# Mutating a nanobody against a cupredoxin-like domain

The target is an EfeO-type cupredoxin-like domain-containing protein from Ascidiaceihabitans: MLRKIACLAAVAGAFISTPTYAAEHNILVLPTAYFPQTSYVSAGDTLEFANSSLETITVTSVDGEWTTGPLGPEQSATIVVTAGMSRDFIHEGVTDENGDPAVTGIIEFGSAPLK

The starting binder is a nanobody: QVQLQESGGGLVQAGGSLRLSCAASGSTFDFYFMGWYRQAPGKQRELVAVIGDEETEYADSVKGRFTISRDNAKNTVYLQMDSLRPEDTAVYYCNAFPSSSTSQYYWGQGTQVTVSS

Co-folded model of the target and the binder:
């Protein structure tokens, strides 16, 4: 009498065609943090860094491979994700009392962890 | 597109509390990053708090006194402001920052908070 919904045999048509998979990721540049701190990406994606502080902040990879250049308040810049790019980034020139980068962010290739 | 409407501002005595609301509409309320900013007379707009999926960040000046939260069923983001001080007097703006590519900040019109001593 009771019937479970057993008709979940949906046919996924993903093999028929694929739209572009390039995703765009937004990263807020805050005075003391990146929000989110970790962005999960694929090569060909873009990262948009948007400065949400009152100061000019430059986002740069730890090794200097890529940079947004200086971003004034409410300015943004886009970085294209490449497969071999440096994945750790910092507020340029902002260090803690030990001389280490005070504000860090991370790029991870792949999907965000499931809960 | 996202449309934002703030409410809940007003006049309050120092040490008091207010709760600001920001109703979002126009797109799904799976909102991206939303935040509260404030601008005091003669000063530039500054961050107060930001909320994402499970993350929050606060300006140092409000940590421990202000709490940002959201209610997806009501498409509303809140700022609970406790232990208010005269220096919290400002116009408070809600904003939204979408996770998609071409978006810019969406700003509300602001709500005035005045804290009397």
């Amino acid at each position: 009498m009771l019937r479970k919904i057993a008709c979940l045999a949906a046919v996924a048509g993903a093999f028929i065609s694929t739209p572009t998979y390039a995703a765009e990721h937004n990263i807020l540049v805050l005075p003391t943090a990146y929000f989110p701190q970790t962005s999960y990406v694929s090569a060909g994606d873009t990262l948009e860094f948007a400065n949400s502080s009152l100061e000019t902040i430059t986002v740069t990879s730890v090794d200097g491979e890529w940079t947004t250049g200086p971003l004034g308040p409410e300015q943004s810049a886009t970085i294209v994700v490449t497969a071999g790019m440096s994945r750790d980034f910092i507020h340029e020139g902002v260090t803690d009392e030990n001389g280490d980068p005070a504000v860090t962010g991370i790029i991870e290739f792949g999907s965000a962890p499931l809960k | 597109q996202v449309q934002l409407q703030e409410s809940g501002g007003g006049l309050v005595q120092a040490g008091g509390s207010l709760r600001l609301s920001c109703a979002a509409s126009g797109s799904t309320f799976d909102f991206y990053f939303m935040g509260w900013y404030r601008q005091a007379p003669g000063k530039q707009r500054e961050l107060v708090a930001v909320i994402g999926d499970e993350e929050t960040e606060y300006a140092d000046s409000v940590k421990g006194r202000f709490t940002i939260s959201r209610d997806n069923a009501k498409n509303t983001v809140y700022l609970q402001m406790d232990s208010l001080r005269p220096e919290d007097t400002a116009v408070y703006y809600c904003n939204a920052f979408p996770s998609s590519s071409t978006s810019q900040y969406y700003w509300g019109q602001g709500t005035q908070v005045t804290v009397s001593s």

The site lies mostly on β-strands, where the target's hydrophobic L28, L30 and F35 adjoin N26 and A50, with a loop carrying S52 and L54 alongside. At the start, the binder's CDR1 and CDR2 gather around target F35, CDR3 lies over target N26, L28 and A50, and the framework reaches target L30 and the loop.

Numbering is sequential along each chain and follows no antibody scheme. None of these binders has been made or tested, so all structures and outcomes are predictions. Each step mutates the parent sequence, meaning the best design so far.

## Step 1: V50H + T56F

If the binder takes on V50H + T56F, its engagement with the target will likely be impaired. In CDR2, V50 rests against target F35, while T56 only grazes it. The mutant has no reliable pose, so neither mutation can be singled out, and both are dropped.

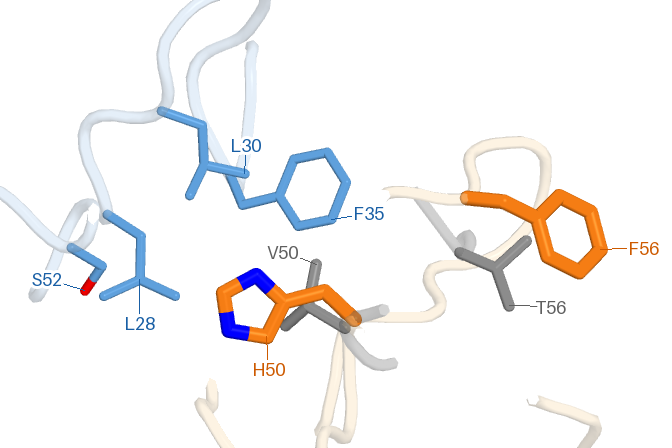
V50H + T56F near target L28, L30, F35 and S52, with old side chains gray, new ones orange and target residues blue. Each close-up shows one of several predicted models, with close polar atoms joined by dashes; the discussion ignores those that don't recur across predictions.

## Step 2: E57I

The prediction for E57I is that binding is flat. The CDR2 glutamate lies against target L30 and F35, whereas isoleucine reaches only F35. The pose shifts and binder Y105 meets target S52, perhaps offsetting the loss. The parent sequence stays.

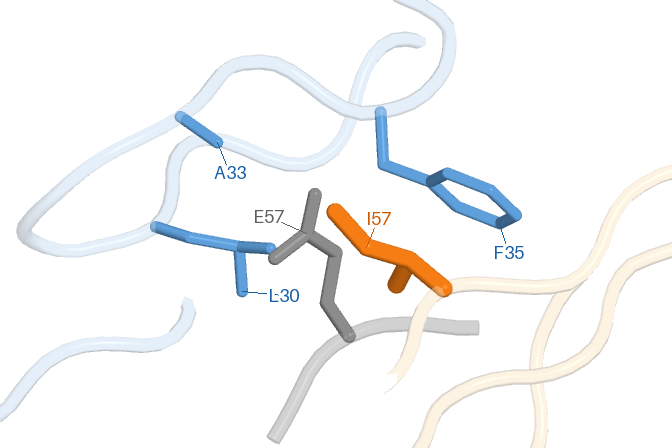
E57I beside target L30, A33 and F35.

## Step 3: G52N + E55D

When it comes to G52N + E55D, predicted binding gets better. In CDR2, glycine hardly reaches target F35, but asparagine supplies a side chain to lay against the ring, and the shorter acid at 55 keeps its own contact there. Binder Y105 gains target S52 and binder W107 hydrogen-bonds to target E74, while binder E57 leaves target L30. Fuller packing around F35 may help, though the credit belongs to the pair. Both mutations are kept.

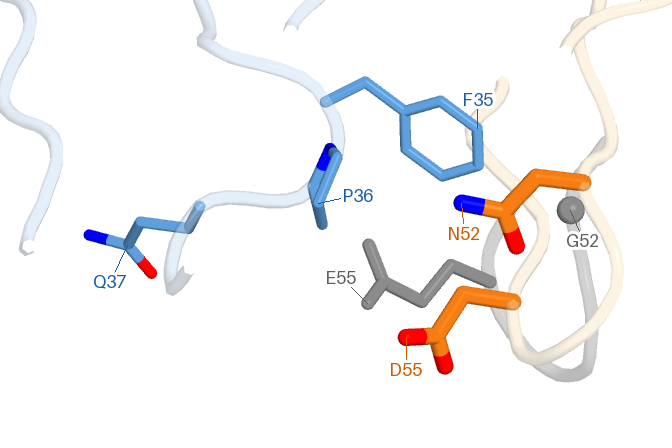
G52N + E55D with target F35, P36 and Q37.

## Step 4: F33L + V50Y

With F33L + V50Y, engagement will likely be severely impaired. F33 in CDR1 spans target N26, I27, L28 and F35, and binder V50 also meets F35. The mutant cannot be placed with confidence, so we can only suspect that leucine covers too little or tyrosine needs too much room. Neither is retained.

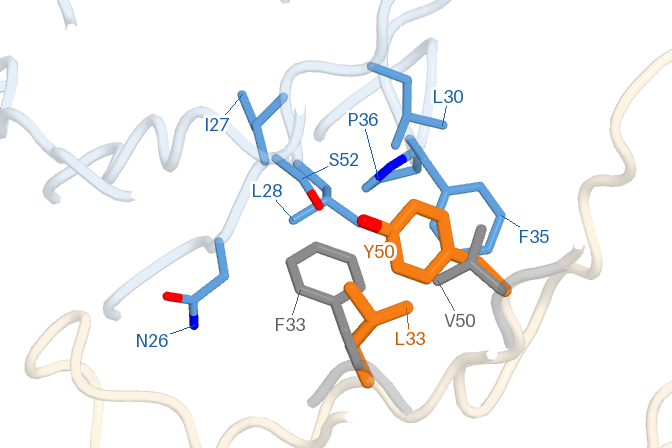
F33L + V50Y laid onto the parent's pose, near target N26, I27, L28 and F35.

## Step 5: V50N

For V50N, the computed call is that binding is sharply down. Valine's contact with target F35 gives way to an uncertain pose. Asparagine is similar in size, which suggests that a polar amide is unwelcome against this aromatic surface. Valine stays.

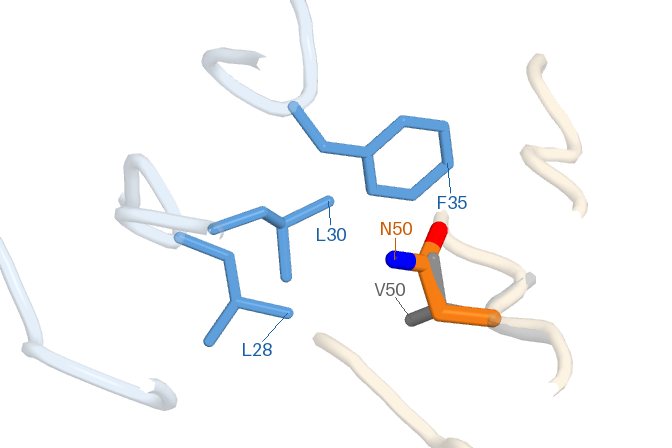
V50N laid onto the parent's pose, with target L28, L30 and F35.

## Step 6: Y105F

Turning to Y105F, modelled binding gets much better. Either CDR3 ring touches target L28, A50, N51, S52 and E74, so those contacts do not explain the gain. Elsewhere, binder Y37, R45 and F97 pick up packing against target S52, L54 and E48, respectively. Removing the hydroxyl may avoid burying a polar group and let the surrounding surface settle. F105 enters the parent sequence.

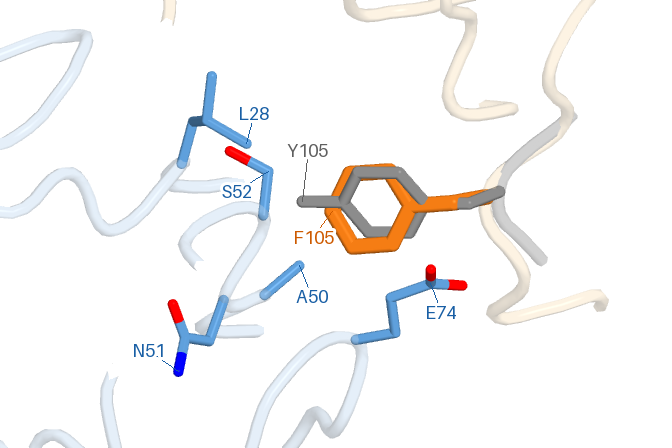
Y105F among target L28, A50, N51, S52 and E74.

## Step 7: F97Y + S103P

If CDR3 takes on F97Y + S103P, engagement will likely be enhanced. Tyrosine keeps the ring's contact with target A50 and trades packing against N26 and E48 for a hydrogen bond to E48. Proline gives up serine's bond to that same carboxylate and scarcely touches it. The bond thus changes hands, and proline may stiffen the loop, but the two effects are not separated. Both go forward.

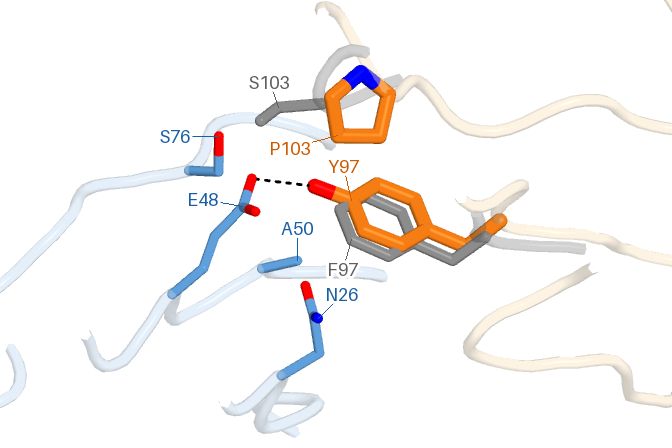
F97Y + S103P with target N26, E48, A50 and S76.

## Step 8: F33Y + Y97L

The forecast for F33Y + Y97L is that binding is far down. Binder Y33 hydrogen-bonds to the target backbone at N26 and F35, and exchanges contact with I27 for P36. Binder L97 cannot bond to target E48 and only brushes A50, while binder Y37 loses its packing against target S52. Either mutation could be responsible, and both are discarded.

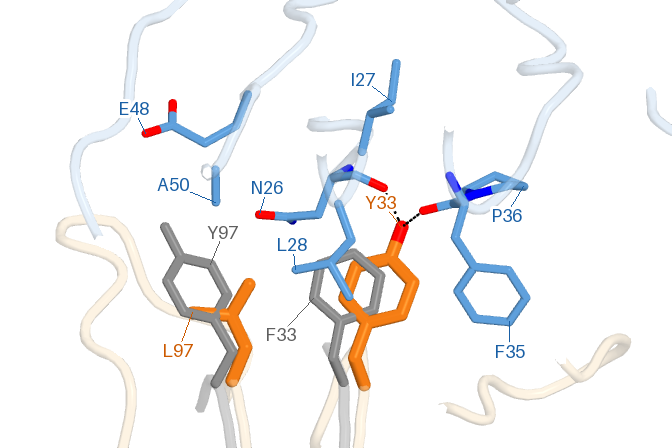
F33Y + Y97L with target N26, F35, P36, E48 and A50.

## Step 9: S100G

As for S100G, predicted binding stays about where it was. This CDR3 serine has no steady partner, and glycine merely skims target E24, so there seems little to lose or gain. The parent sequence keeps serine.

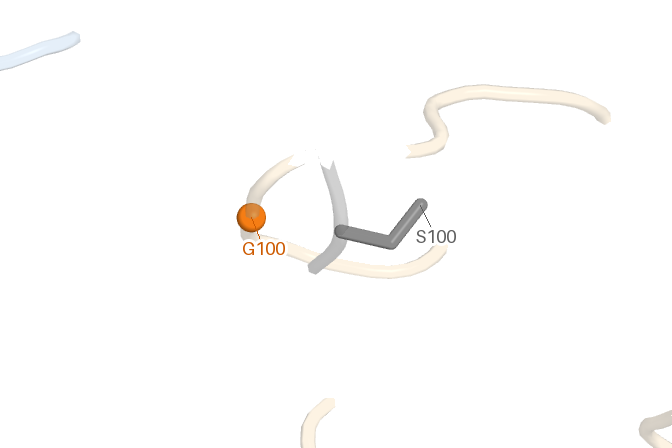
S100G, with no target residue close enough to draw.

## Step 10: V50F

Given V50F, the binder's engagement will likely be greatly impaired. Valine touches target L28 and F35, and phenylalanine adds L30. Binder F33 also gains target P36, binder P103 meets target E48, and binder Y37 bonds to the backbone of target S52. These extra contacts do not explain the loss, though the ring may be too bulky to sit comfortably. Valine remains.

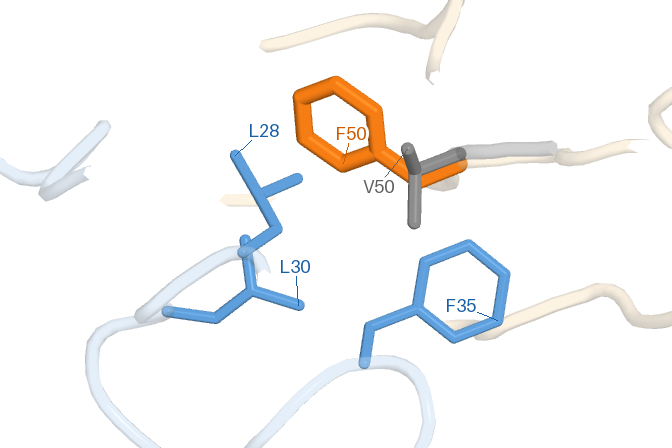
V50F against target L28, L30 and F35.

## Step 11: E57L

Here is the prediction for E57L: binding is up. Both side chains lie against target F35, but leucine does so without bringing a charge to a hydrophobic patch. Isoleucine gave no gain in an earlier parent sequence, so shape or context probably matters too. L57 is carried forward.

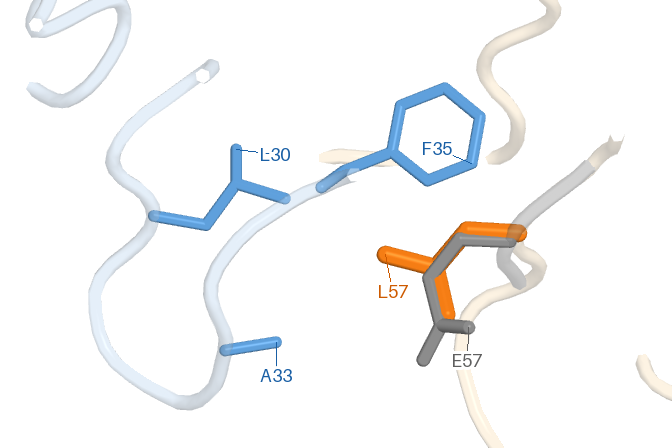
E57L beside target L30, A33 and F35.

## Step 12: F105I

When it comes to F105I, computed binding gets much worse. The ring reaches target L28, A50, N51, S52 and E74, of which isoleucine keeps only S52, and binder Y37 stops packing against that serine. A branched aliphatic group apparently cannot replace the broad, flat ring, which stays.

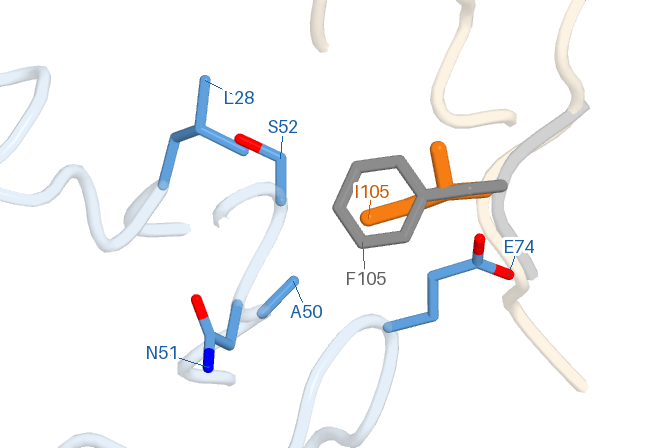
F105I with target L28, A50, N51, S52 and E74.

## Step 13: F105S

If the binder takes on F105S, engagement will likely be heavily impaired. Serine swaps all the ring's packing for a hydrogen bond to target E74. Binder P103 gains target E48, but target S52 loses both its packing with binder Y37 and its backbone bond to binder R45. The ring may therefore support the framework's hold on this loop, and it is retained.

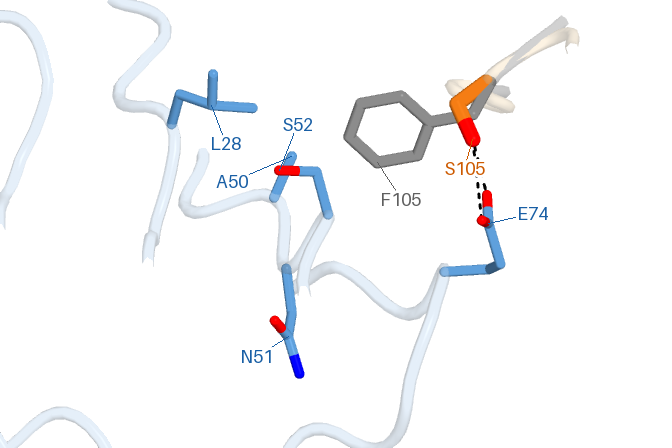
F105S with target L28, A50, N51, S52 and E74.

## Step 14: N52W + L57S

The modelled call for N52W + L57S is that binding is steeply down. Both positions still touch target F35, but the pose moves. Binder F33 trades target I27 for P36, and binder Y97 gains target N26 and L28. Meanwhile binder Y32 leaves target N26, and binder R45 loses its bond to target S52. Tryptophan's bulk, serine's smaller polar surface or both may be the cause. Neither is kept.

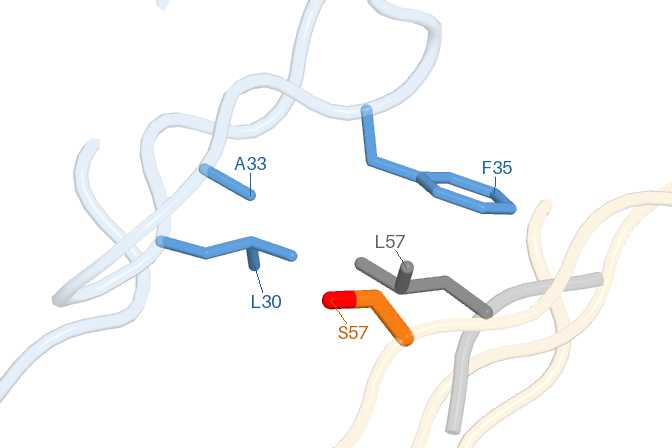
L57S beside target L30, A33 and F35.

## Step 15: S100Q

With S100Q, expected binding stays roughly level. Serine only grazes target K4. Glutamine makes backbone hydrogen bonds with target E24 and N26, bonds to T46, and lies against E24 and E48. These polar contacts may simply repay the cost of displacing water. The parent sequence is unchanged.

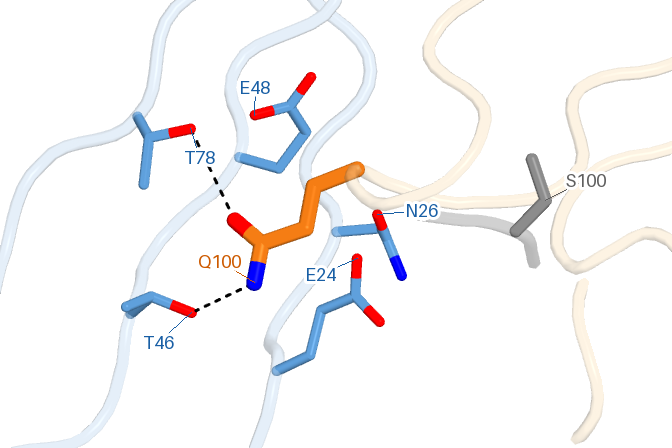
S100Q with the parent laid onto the new pose, near target E24, N26, T46 and E48.

## Step 16: F33W + S100E

Should the binder take on F33W + S100E, engagement will likely be impaired. Tryptophan keeps target N26, I27 and L28 but exchanges F35 for A50. Glutamate finds no steady partner where serine brushed target K4. Losing the aromatic contact is a plausible cause, though the added charge could contribute. Both mutations are dropped.

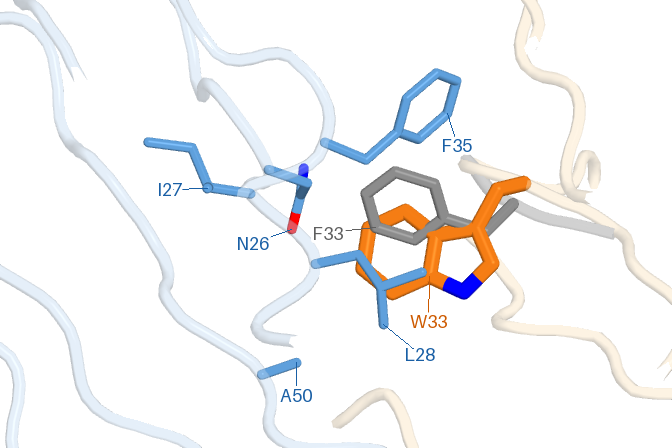
F33W with target N26, I27, L28, F35 and A50.

## What this target wants

The best design carries G52N + E55D + E57L + F97Y + S103P + Y105F. It is predicted to bind far better than the start, with a confidently modelled interface.

Its sequence is: QVQLQESGGGLVQAGGSLRLSCAASGSTFDFYFMGWYRQAPGKQRELVAVINDEDTLYADSVKGRFTISRDNAKNTVYLQMDSLRPEDTAVYYCNAYPSSSTPQFYWGQGTQVTVSS

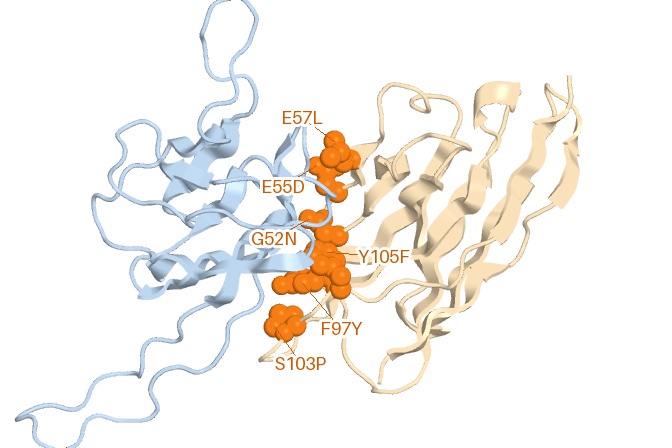
The final complex, with the target pale blue, the binder pale orange and side chains that differ from the start as orange spheres.

The predictions favor plain phenyl rings at binder positions 33 and 105, both touching target L28, with the clearest evidence at 105. Around target F35, they favor a compact, nonpolar valine at binder position 50, leucine at 57 and the N52 and D55 pair. Binder Y97, adopted together with P103, supplies a ring for target A50 and a hydroxyl for target E48. The framework completes the interface: its Y37 and R45 bond to target S52 and its W107 to target E74, while its Q44 and L47 cover target L54 and L30.

The predictions disfavor bulky or polar replacements at binder position 50, and a hydroxyl or loss of the ring at 105. Every replacement at 33 fares worse, though always alongside another mutation, while single changes at 100 make little difference. Additional contacts alone are a poor guide here, and the computed gains mostly come from modest changes that suit the surface already covered.